# A nanobody against holo-ACP synthase

Holo-ACP synthase transfers a phosphopantetheine group from coenzyme A to acyl carrier protein. The target here was the enzyme from Streptomycetaceae, possibly a single domain of it. Its site spanned helices and loops bearing both charged and hydrophobic side chains.

Target sequence: MTSVPDADADAEAAEGQSLRAMLAGLVGADPGGPLEPLVGLDLVHVPRVRRLVEQHGPRWLADHFSERERAELSVVRGGRAATVAGRLAAKEAFIKLLAPTDRLVLTRDIEVLRAPGGTPVAHPRASALRELRRRGVGRWSLSITHEGDWAVAVAVGCRPAPPLSPPSP

Starting nanobody (VHH): EVQLLESGGGEVQPGGSLRLSCAASGFAFSSSLMSWYRQAPGKQREWVSVIFLDFLTRYAESVKGRFTISRDNAKNTLYLQMSSLRAEDTAVYYCAKEGPGEDEPASYWGQGTLVTVKP

In silico complex, binder last:
């Protein structure tokens, strides 16, 4: 993706959630043969998250978020429920991208942290990392946005494409 | 020590329903991740469903739409409501407590309860 300098585009890129940038990172920077794209999408209702945080507090957060994630979330001022909902949506989108059939992948095993510049980045570990390795997924990216009472996230990834026609023996 | 005791298994006709229960003790049930797994004869144990303390649930694709996991924290009991049962659902079903940490083996298991779906 060629970055075009534009004041309005630069301001919107500061939100760190451009699907266009996600796709460019996966396609343009990966020169290794044909790739199969993978995608997951999820929505989380922000008021539901607010009630869960109020009712269960730190225990609920530890269920879904690593220590590093909780440290990042602990400094959020205003809109904490929306931030938590967005991160949870991203984790669920990532699990859908993995499409585990008979294997459990835990939300806390998909760390979502902000890179410099504010872009959310998935750091899979433990159950999630094992599933990524099994699926052969080598690159991935996230985008999170909010509309009304909803947090929405998309996860995209890629792996080497299976042969369209197997080579003749 | 963690104790999990499954019950409610039995024989059922195809299309039938069963409700499994898991009585839990020896840990803080209401703050724990709970799952069901199953093992068919001659096969490896496979994950069936999980419920988080916030009642968020997930299901293996093979049971989605037919099975419902639930929990009653007042009774320290985990449930699996199974409906539209098929022959391939025949297995020993295990209640499990998922482990707390990223480097820990994930699960503690009960003894299991047998579900047989007869042809």
């Amino acid at each position: 993706m060629t970055s075009v300098p534009d004041a309005d585009a630069d301001a919107e890129a500061a939100e760190g959630q451009s699907l266009r940038a996600m796709l460019a990172g996966l396609v343009g920077a990966d020169p290794g043969g044909p790739l199969e794209p993978l995608v997951g999408l999820d929505l989380v209702h922000v008021p539901r998250v607010r009630r869960l945080v109020e009712q269960h507090g730190p225990r609920w957060l530890a269920d879904h978020f690593s220590e590093r994630e909780r440290a990042e979330l602990s400094v959020v001022r205003g809109g904490r429920a929306a931030t938590v909902a967005g991160r949870l949506a991203a984790k669920e989108a990532f699990i859908k991208l993995l499409a585990p059939t008979d294997r459990l992948v835990l939300t806390r095993d998909i760390e979502v942290l902000r890179a410099p510049g504010g872009t959310p980045v998935a750091h899979p570990r433990a159950s999630a990392l094992r599933e990524l390795r099994r699926r052969g997924v080598g690159r991935w990216s996230l985008s999170i946005t909010h509309e009304g009472d909803w947090a929405v996230a998309v996860a995209v990834g890629c792996r080497p494409a299976p042969p369209l026609s197997p080579p003749s023996p | 020590e963690v104790q999990l005791l499954e019950s409610g298994g039995g024989e059922v006709q195809p299309g039938g329903s069963l409700r499994l229960s898991c009585a839990a003790s020896g840990f803080a049930f209401s703050s724990s991740l709970m799952s069901w797994y199953r093992q068919a004869p001659g096969k490896q144990r496979e994950w069936v469903s999980v419920i988080f303390l916030d009642f968020l649930t997930r299901y293996a694709e093979s049971v989605k739409g037919r099975f419902t996991i639930s929990r009653d924290n007042a009774k320290n009991t985990l449930y699996l409501q199974m409906s539209s049962l098929r022959a391939e659902d025949t297995a020993v079903y295990y209640c499990a407590k998922e482990g707390p940490g990223e480097d820990e083996p994930a699960s503690y298991w009960g003894q299991g309860t047998l579900v047989t779906v007869k042809p």

Residues were numbered sequentially along each chain, not by an antibody scheme, and every replacement was in the binder. All structures and binding changes came from computation, not from experiment.

In the starting model, the binder's CDR1 and CDR2 loops met target residues H56, R59, W60 and D63, its framework residues W47 and V50 lay against target L104, and CDR3 reached target R108 and R125. Each mutant was made from the running best, initially this design.

## L33E, V50I, L53W and G99Q

With L33E, V50I, L53W and G99Q, computed binding went down sharply. Binder L33 in CDR1 and V50 had rested on target L106 and L104, respectively, L53 in CDR2 on target H56, W60 and D63, while G99 in CDR3 had made a backbone hydrogen bond to target R108. No reliable pose remained. A charge beside a target leucine may have been costly, although no replacement was isolated.

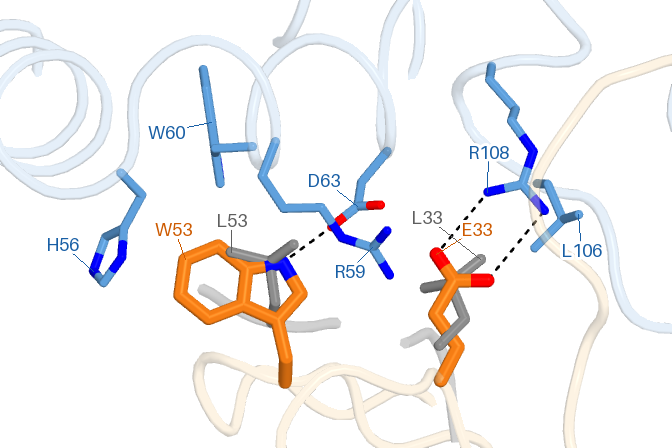
L53W and L33E are shown near target H56, W60, D63 and L106, with old side chains gray, new ones orange and target residues blue. These views use one predicted model apiece and draw its polar contacts as dashes; the description keeps to bonds found in a majority of the models.

## L56W and E102W

The L56W, E102W mutant was predicted to bind far more weakly than the running best. Binder L56 in CDR2 had only grazed target R48, H64 and E92, whereas E102 in CDR3 had formed a salt bridge with target R125. The tryptophans added bulk and removed that charge, either of which could explain why the binder's placement became uncertain.

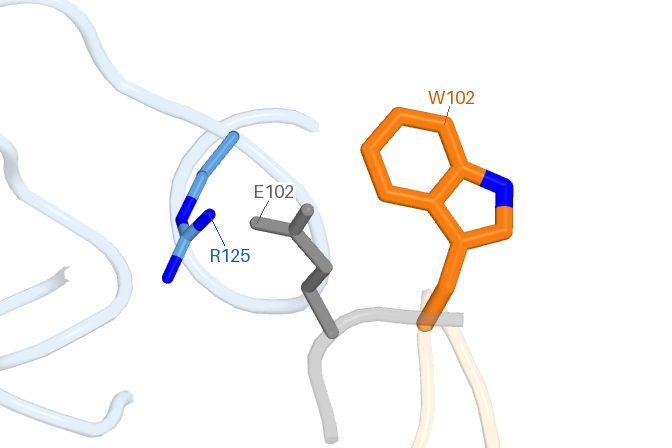
E102W is shown beside target R125, with the mutant laid onto the earlier pose.

## S31D, L53Y, P100L and G101S

Predicted affinity was lower with S31D, L53Y, P100L and G101S. Binder S31 in CDR1 had touched target R59, L53 had lain against the same helix, and P100 and G101 in CDR3 had skimmed target R108. Without a dependable new pose, the contacts could not identify the cause.

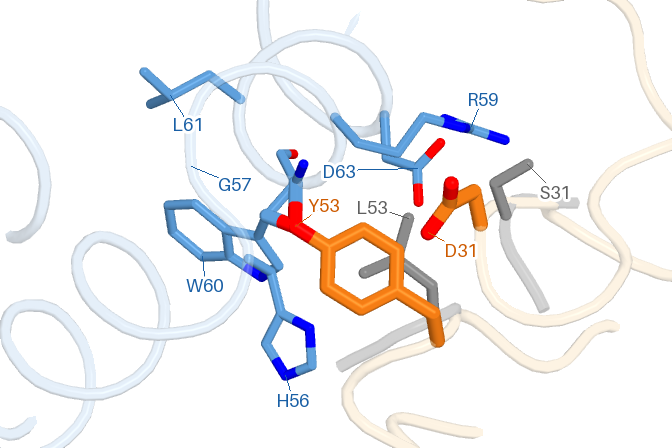
L53Y and S31D are shown with target H56, R59, W60 and D63.

## L33P and L53D

The pair L33P and L53D underperformed badly in silico. Both leucines had supplied nonpolar contact, L33 with target L106 and L53 with target W60 and its neighbors. No clear pose emerged; proline may have distorted CDR1, and aspartate may have been repelled by target D63.

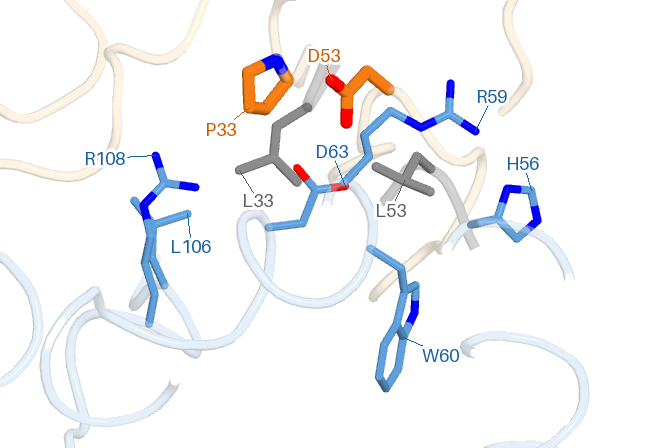
L53D and L33P are shown with target W60, D63, L106 and R108.

## S31D, L33I, D54I and E104D

With S31D, L33I, D54I and E104D, computed binding went up sharply, and this mutant became the running best. In a shifted pose, binder D31 formed a salt bridge with target R59, and I33 touched target D63 and R108 as well as L106. In CDR2, D54 had hydrogen-bonded to target R48 and W60 but sat near the like charge of target D63. I54 instead lay against target H56, R59 and W60, with a backbone hydrogen bond to D63.

Position 104 in CDR3 still had no steady partner, and binder R58 lost its salt bridge to target E92. Relief of repulsion and the new ion pair plausibly outweighed that loss, but the credit belonged to the set: S31D had also appeared in a mutant with lower predicted affinity.

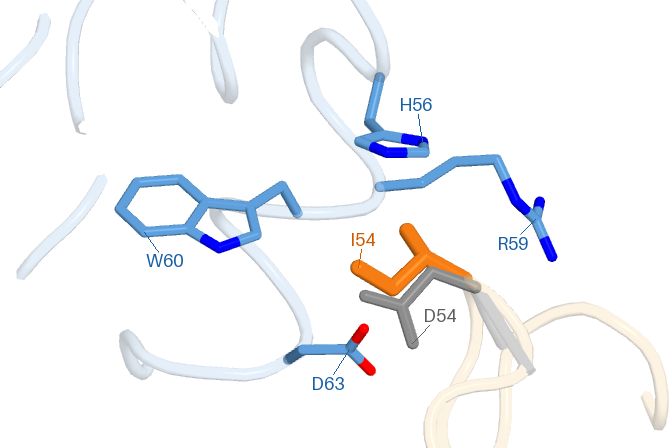
D54I is shown with target H56, R59, W60 and D63, with the old binder laid onto the new pose.

## V50F and E102Q

Against the new running best, V50F with E102Q gave much lower predicted affinity. Binder V50 had contacted target L104, while E102 by now only brushed target A126. The mutant could not be placed reliably. Phenylalanine may have crowded the framework contact, though the lost charge could also have mattered.

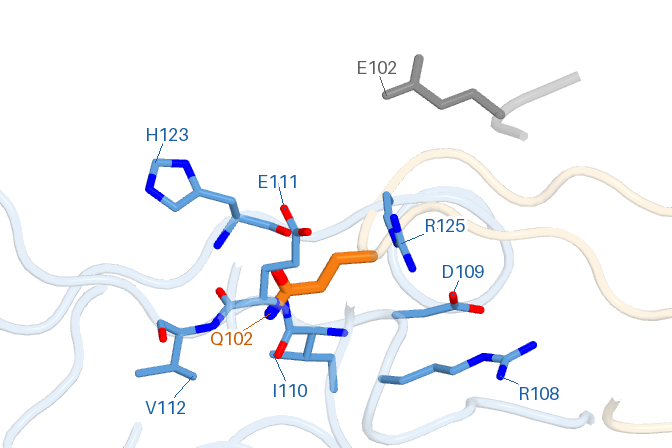
E102Q is shown near target R108, D109 and R125, with the mutant laid onto the earlier pose.

## S30N, I54K, P105W and A106Y

The mutant carrying S30N, I54K, P105W and A106Y was predicted to bind much more weakly. Binder S30 in CDR1 had made a backbone hydrogen bond to target R59; in CDR3, P105 had leaned on target R130, and A106 had lacked a steady partner. The new pose was unresolved, but lysine at 54 would have brought positive charge toward target R59, where isoleucine had fitted.

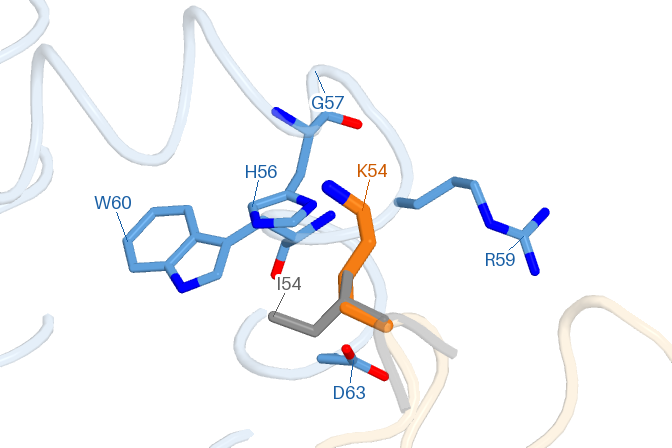
I54K is shown near target H56, R59 and W60, with the mutant laid onto the earlier pose.

## D31Q, L53R, E102D and P105W

Computed binding fell steeply with D31Q, L53R, E102D and P105W. Binder D31 and L53 had both engaged target R59, so removing the acid and adding an arginine may have turned attraction into repulsion. With no trustworthy pose, the part played by the CDR3 replacements remained unknown.

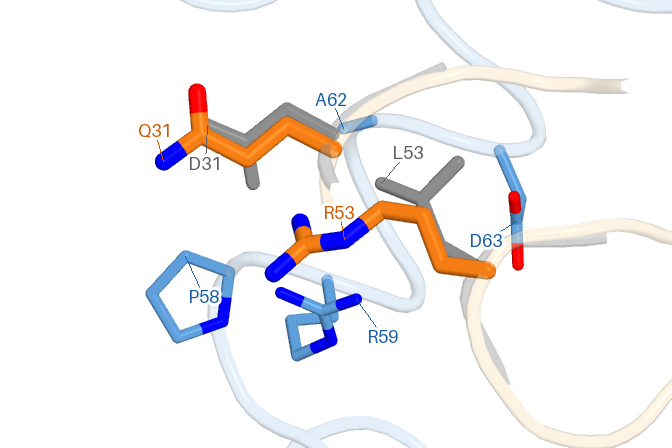
L53R and D31Q are shown near target R59 and D63, with the mutant laid onto the earlier pose.

## E102D and D104E

The replacements E102D and D104E left predicted affinity essentially unchanged and were not carried forward. Binder D102 gained a salt bridge to target R125, E104 found no steady partner, and P105 lost contact with target R130. Both replacements preserved charge, and the gain and loss may have offset each other.

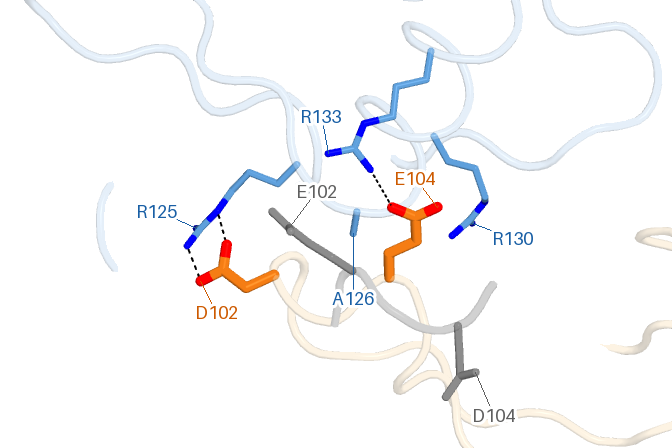
E102D and D104E are shown with target R125, A126, R130 and R133, with the old binder laid onto the new pose.

## F52H and D104E

Combining F52H with D104E drove computed binding far down. Binder F52 in CDR2 had lain against target D63 and L106; the more polar histidine touched target H64 instead. The pose shifted, and binder S30, L53 and I54 lost backbone hydrogen bonds to the target helix. Since D104E made no steady contact and had been tolerated alongside E102D, F52H was the likelier cause.

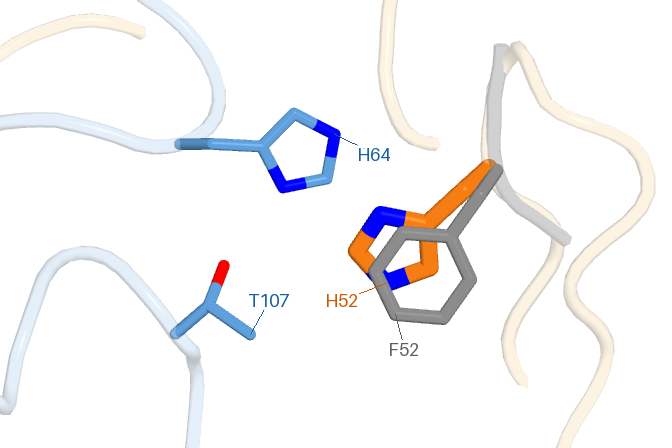
F52H is shown with target H64 and T107, with the old binder laid onto the new pose.

## I33D, V50M, F52Y and P105D

The I33D, V50M, F52Y, P105D mutant greatly underperformed in silico. It adopted a different pose, in which binder D33 hydrogen-bonded to target T107 and Y52 met target I95, V105 and T107. Binder M50 stayed on target L104, and D105 had no steady partner. Positions 33 and 52 had both left target L106, suggesting that more polar side chains suited that leucine poorly.

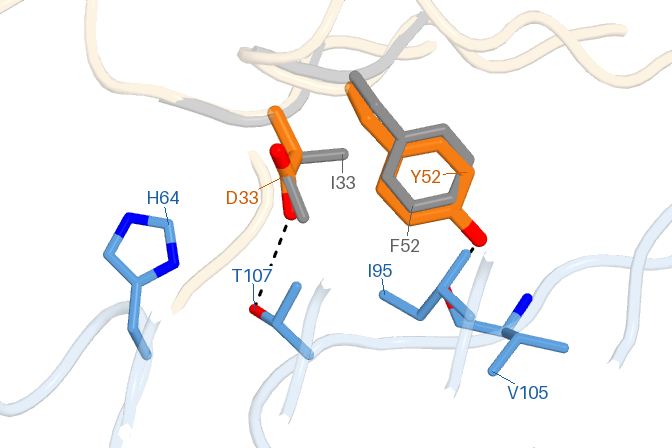
F52Y and I33D are shown with target I95, V105 and T107, with the old binder laid onto the new pose.

## I54P, E102D, D104E and P105D

Predicted affinity was far lower with I54P, E102D, D104E and P105D. Binder P54 kept contact only with target H56, and the backbone hydrogen bond to target D63 disappeared, consistent with proline's lack of an amide hydrogen. Framework E46 also approached the like charge of target D102. A salt bridge from binder D102 to target R125 evidently did not compensate.

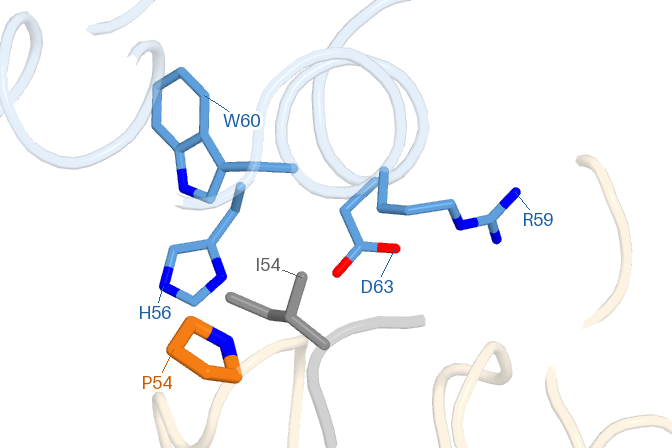
I54P is shown with target H56, R59, W60 and D63.

## P100E and P105D

The P100E, P105D mutant was predicted to bind more tightly and became the running best. Binder P100 had scarcely reached target R125; E100 made a backbone hydrogen bond to it and lay along target R108, forming a salt bridge. Binder D105 gave up proline's contact with target R130, but D104 now touched that arginine and paired with target R133, while binder E102 paired with target R68.

The more acidic CDR3 appeared to complement this arginine-rich surface. Glutamate supplied direct contacts, although removing either proline might also have let the loop settle differently.

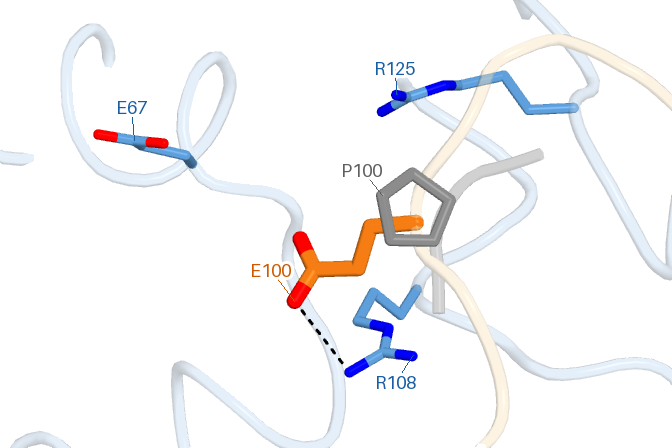
P100E is shown with target E67, R108 and R125.

## S30D, G99I, E100I and D104W

With S30D, G99I, E100I and D104W, computed binding dropped far below that of the new running best. Binder D30 kept the backbone bond to target R59, and I99 made no steady contact. Binder I100 still touched target R108 but could not pair with its charge, W104 only grazed target R130, and E102 lost target R68. The vanished CDR3 salt bridges offered the simplest explanation.

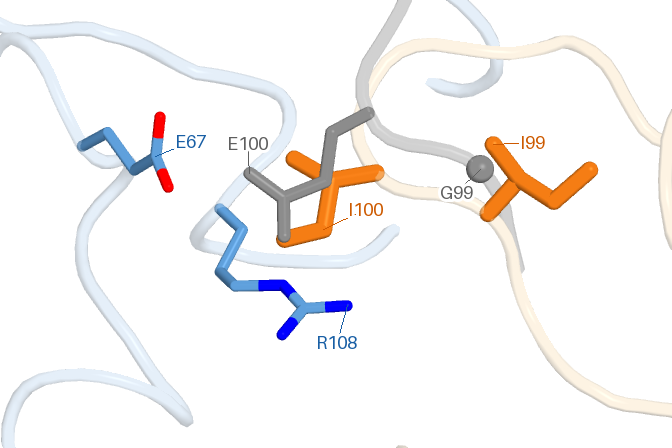
E100I and G99I are shown with target E67 and R108.

## F52N, I54K, E100Y and G101L

Together, F52N, I54K, E100Y and G101L underperformed severely in silico. Binder G101 had been peripheral, but F52 had covered target D63 and L106, I54 had fitted against the helix at target W60, and E100 had paired with target R108. Disturbing CDR2 and CDR3 at once probably explained the absence of a credible pose.

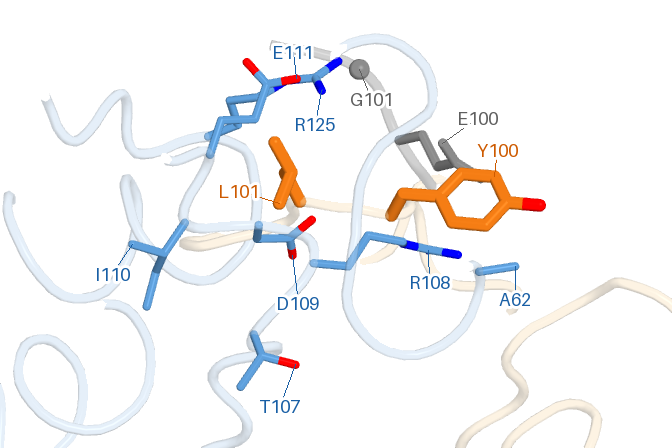
G101L and E100Y are shown near target R108, D109 and R125, with the mutant laid onto the earlier pose.

## E100P and D104E

Computed binding went down with E100P and D104E. Binder E104 preserved the backbone bond to target R130 and the salt bridge to target R133, though not the contact with target L129. P100 made only glancing contact with target R108 and R125. Because D105 was retained, the result suggested that P105D alone had not produced the earlier gain.

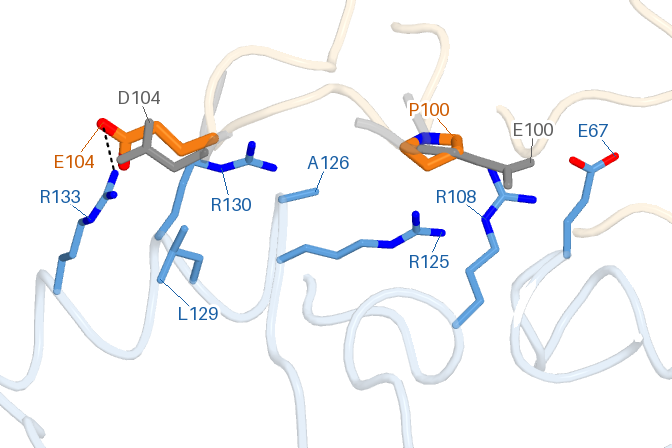
D104E and E100P are shown with target R108, R125, L129, R130 and R133.

## I54F and E102D

The I54F, E102D mutant had much lower predicted affinity. In a different pose, binder F54 lay against target V44 and R48 rather than H56, R59 and W60, and position 102 exchanged its salt bridge with target R68 for a faint contact with target R108. The ring may have been too large for isoleucine's place, or aspartate too short to reach the arginine.

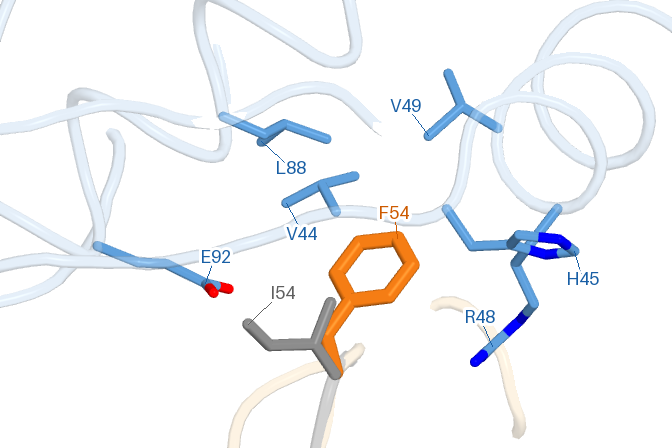
I54F is shown with target V44 and R48, with the old binder laid onto the new pose.

## S30G and A106E

With S30G and A106E, the nanobody was predicted to bind more weakly. Binder G30 retained the backbone bond to target R59, whereas E106 lost alanine's light touch on target A126, and D104 lost its hold on target R130. A disturbed CDR3 was one possible cause, and a more flexible CDR1 another.

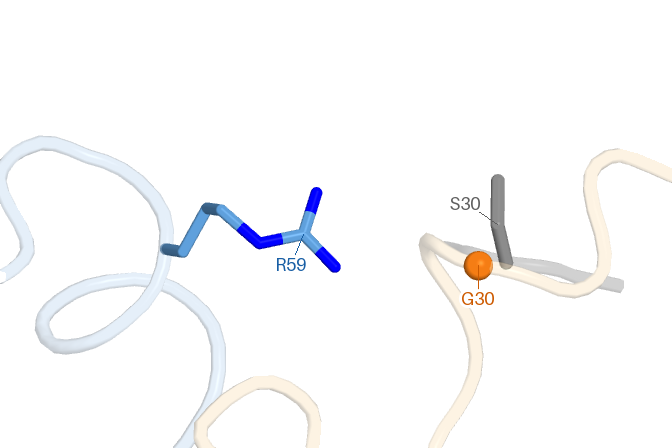
S30G is shown beside target R59.

## The final design

The best design overall was the P100E, P105D mutant, which also carried S31D, L33I, D54I and E104D. Its predicted affinity was far higher than that of the start, and its interface was modelled with confidence.

Final sequence: EVQLLESGGGEVQPGGSLRLSCAASGFAFSDSIMSWYRQAPGKQREWVSVIFLIFLTRYAESVKGRFTISRDNAKNTLYLQMSSLRAEDTAVYYCAKEGEGEDDDASYWGQGTLVTVKP

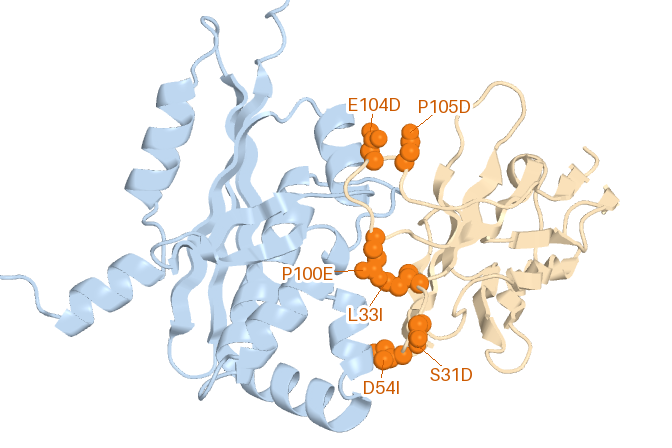
The whole final complex is shown with the target pale blue, the binder pale orange and side chains that differ from the start as orange spheres.

## What the predictions favored

The predictions favored a nonpolar center flanked by acids. Binder W47 and V50 covered target L104, I33 and F52 covered target L106, and aliphatic L53 and I54 lay along the target helix with backbone hydrogen bonds to its D63. Around them, binder D31, E100, E102 and D104 paired with target R59, R108, R68 and R133, respectively.

Computed binding was lower in mutants with an acid or proline at binder position 33, a larger residue at 50, a more polar one at 52, a charged or aromatic one at 53 or 54, or proline at 54, and in those that removed CDR3 acids. Since replacements always came in groups, these preferences were inferences. Taken together, they favored keeping the hydrophobic center close-fitting and placing carboxylates within reach of the target's arginines but away from its D63.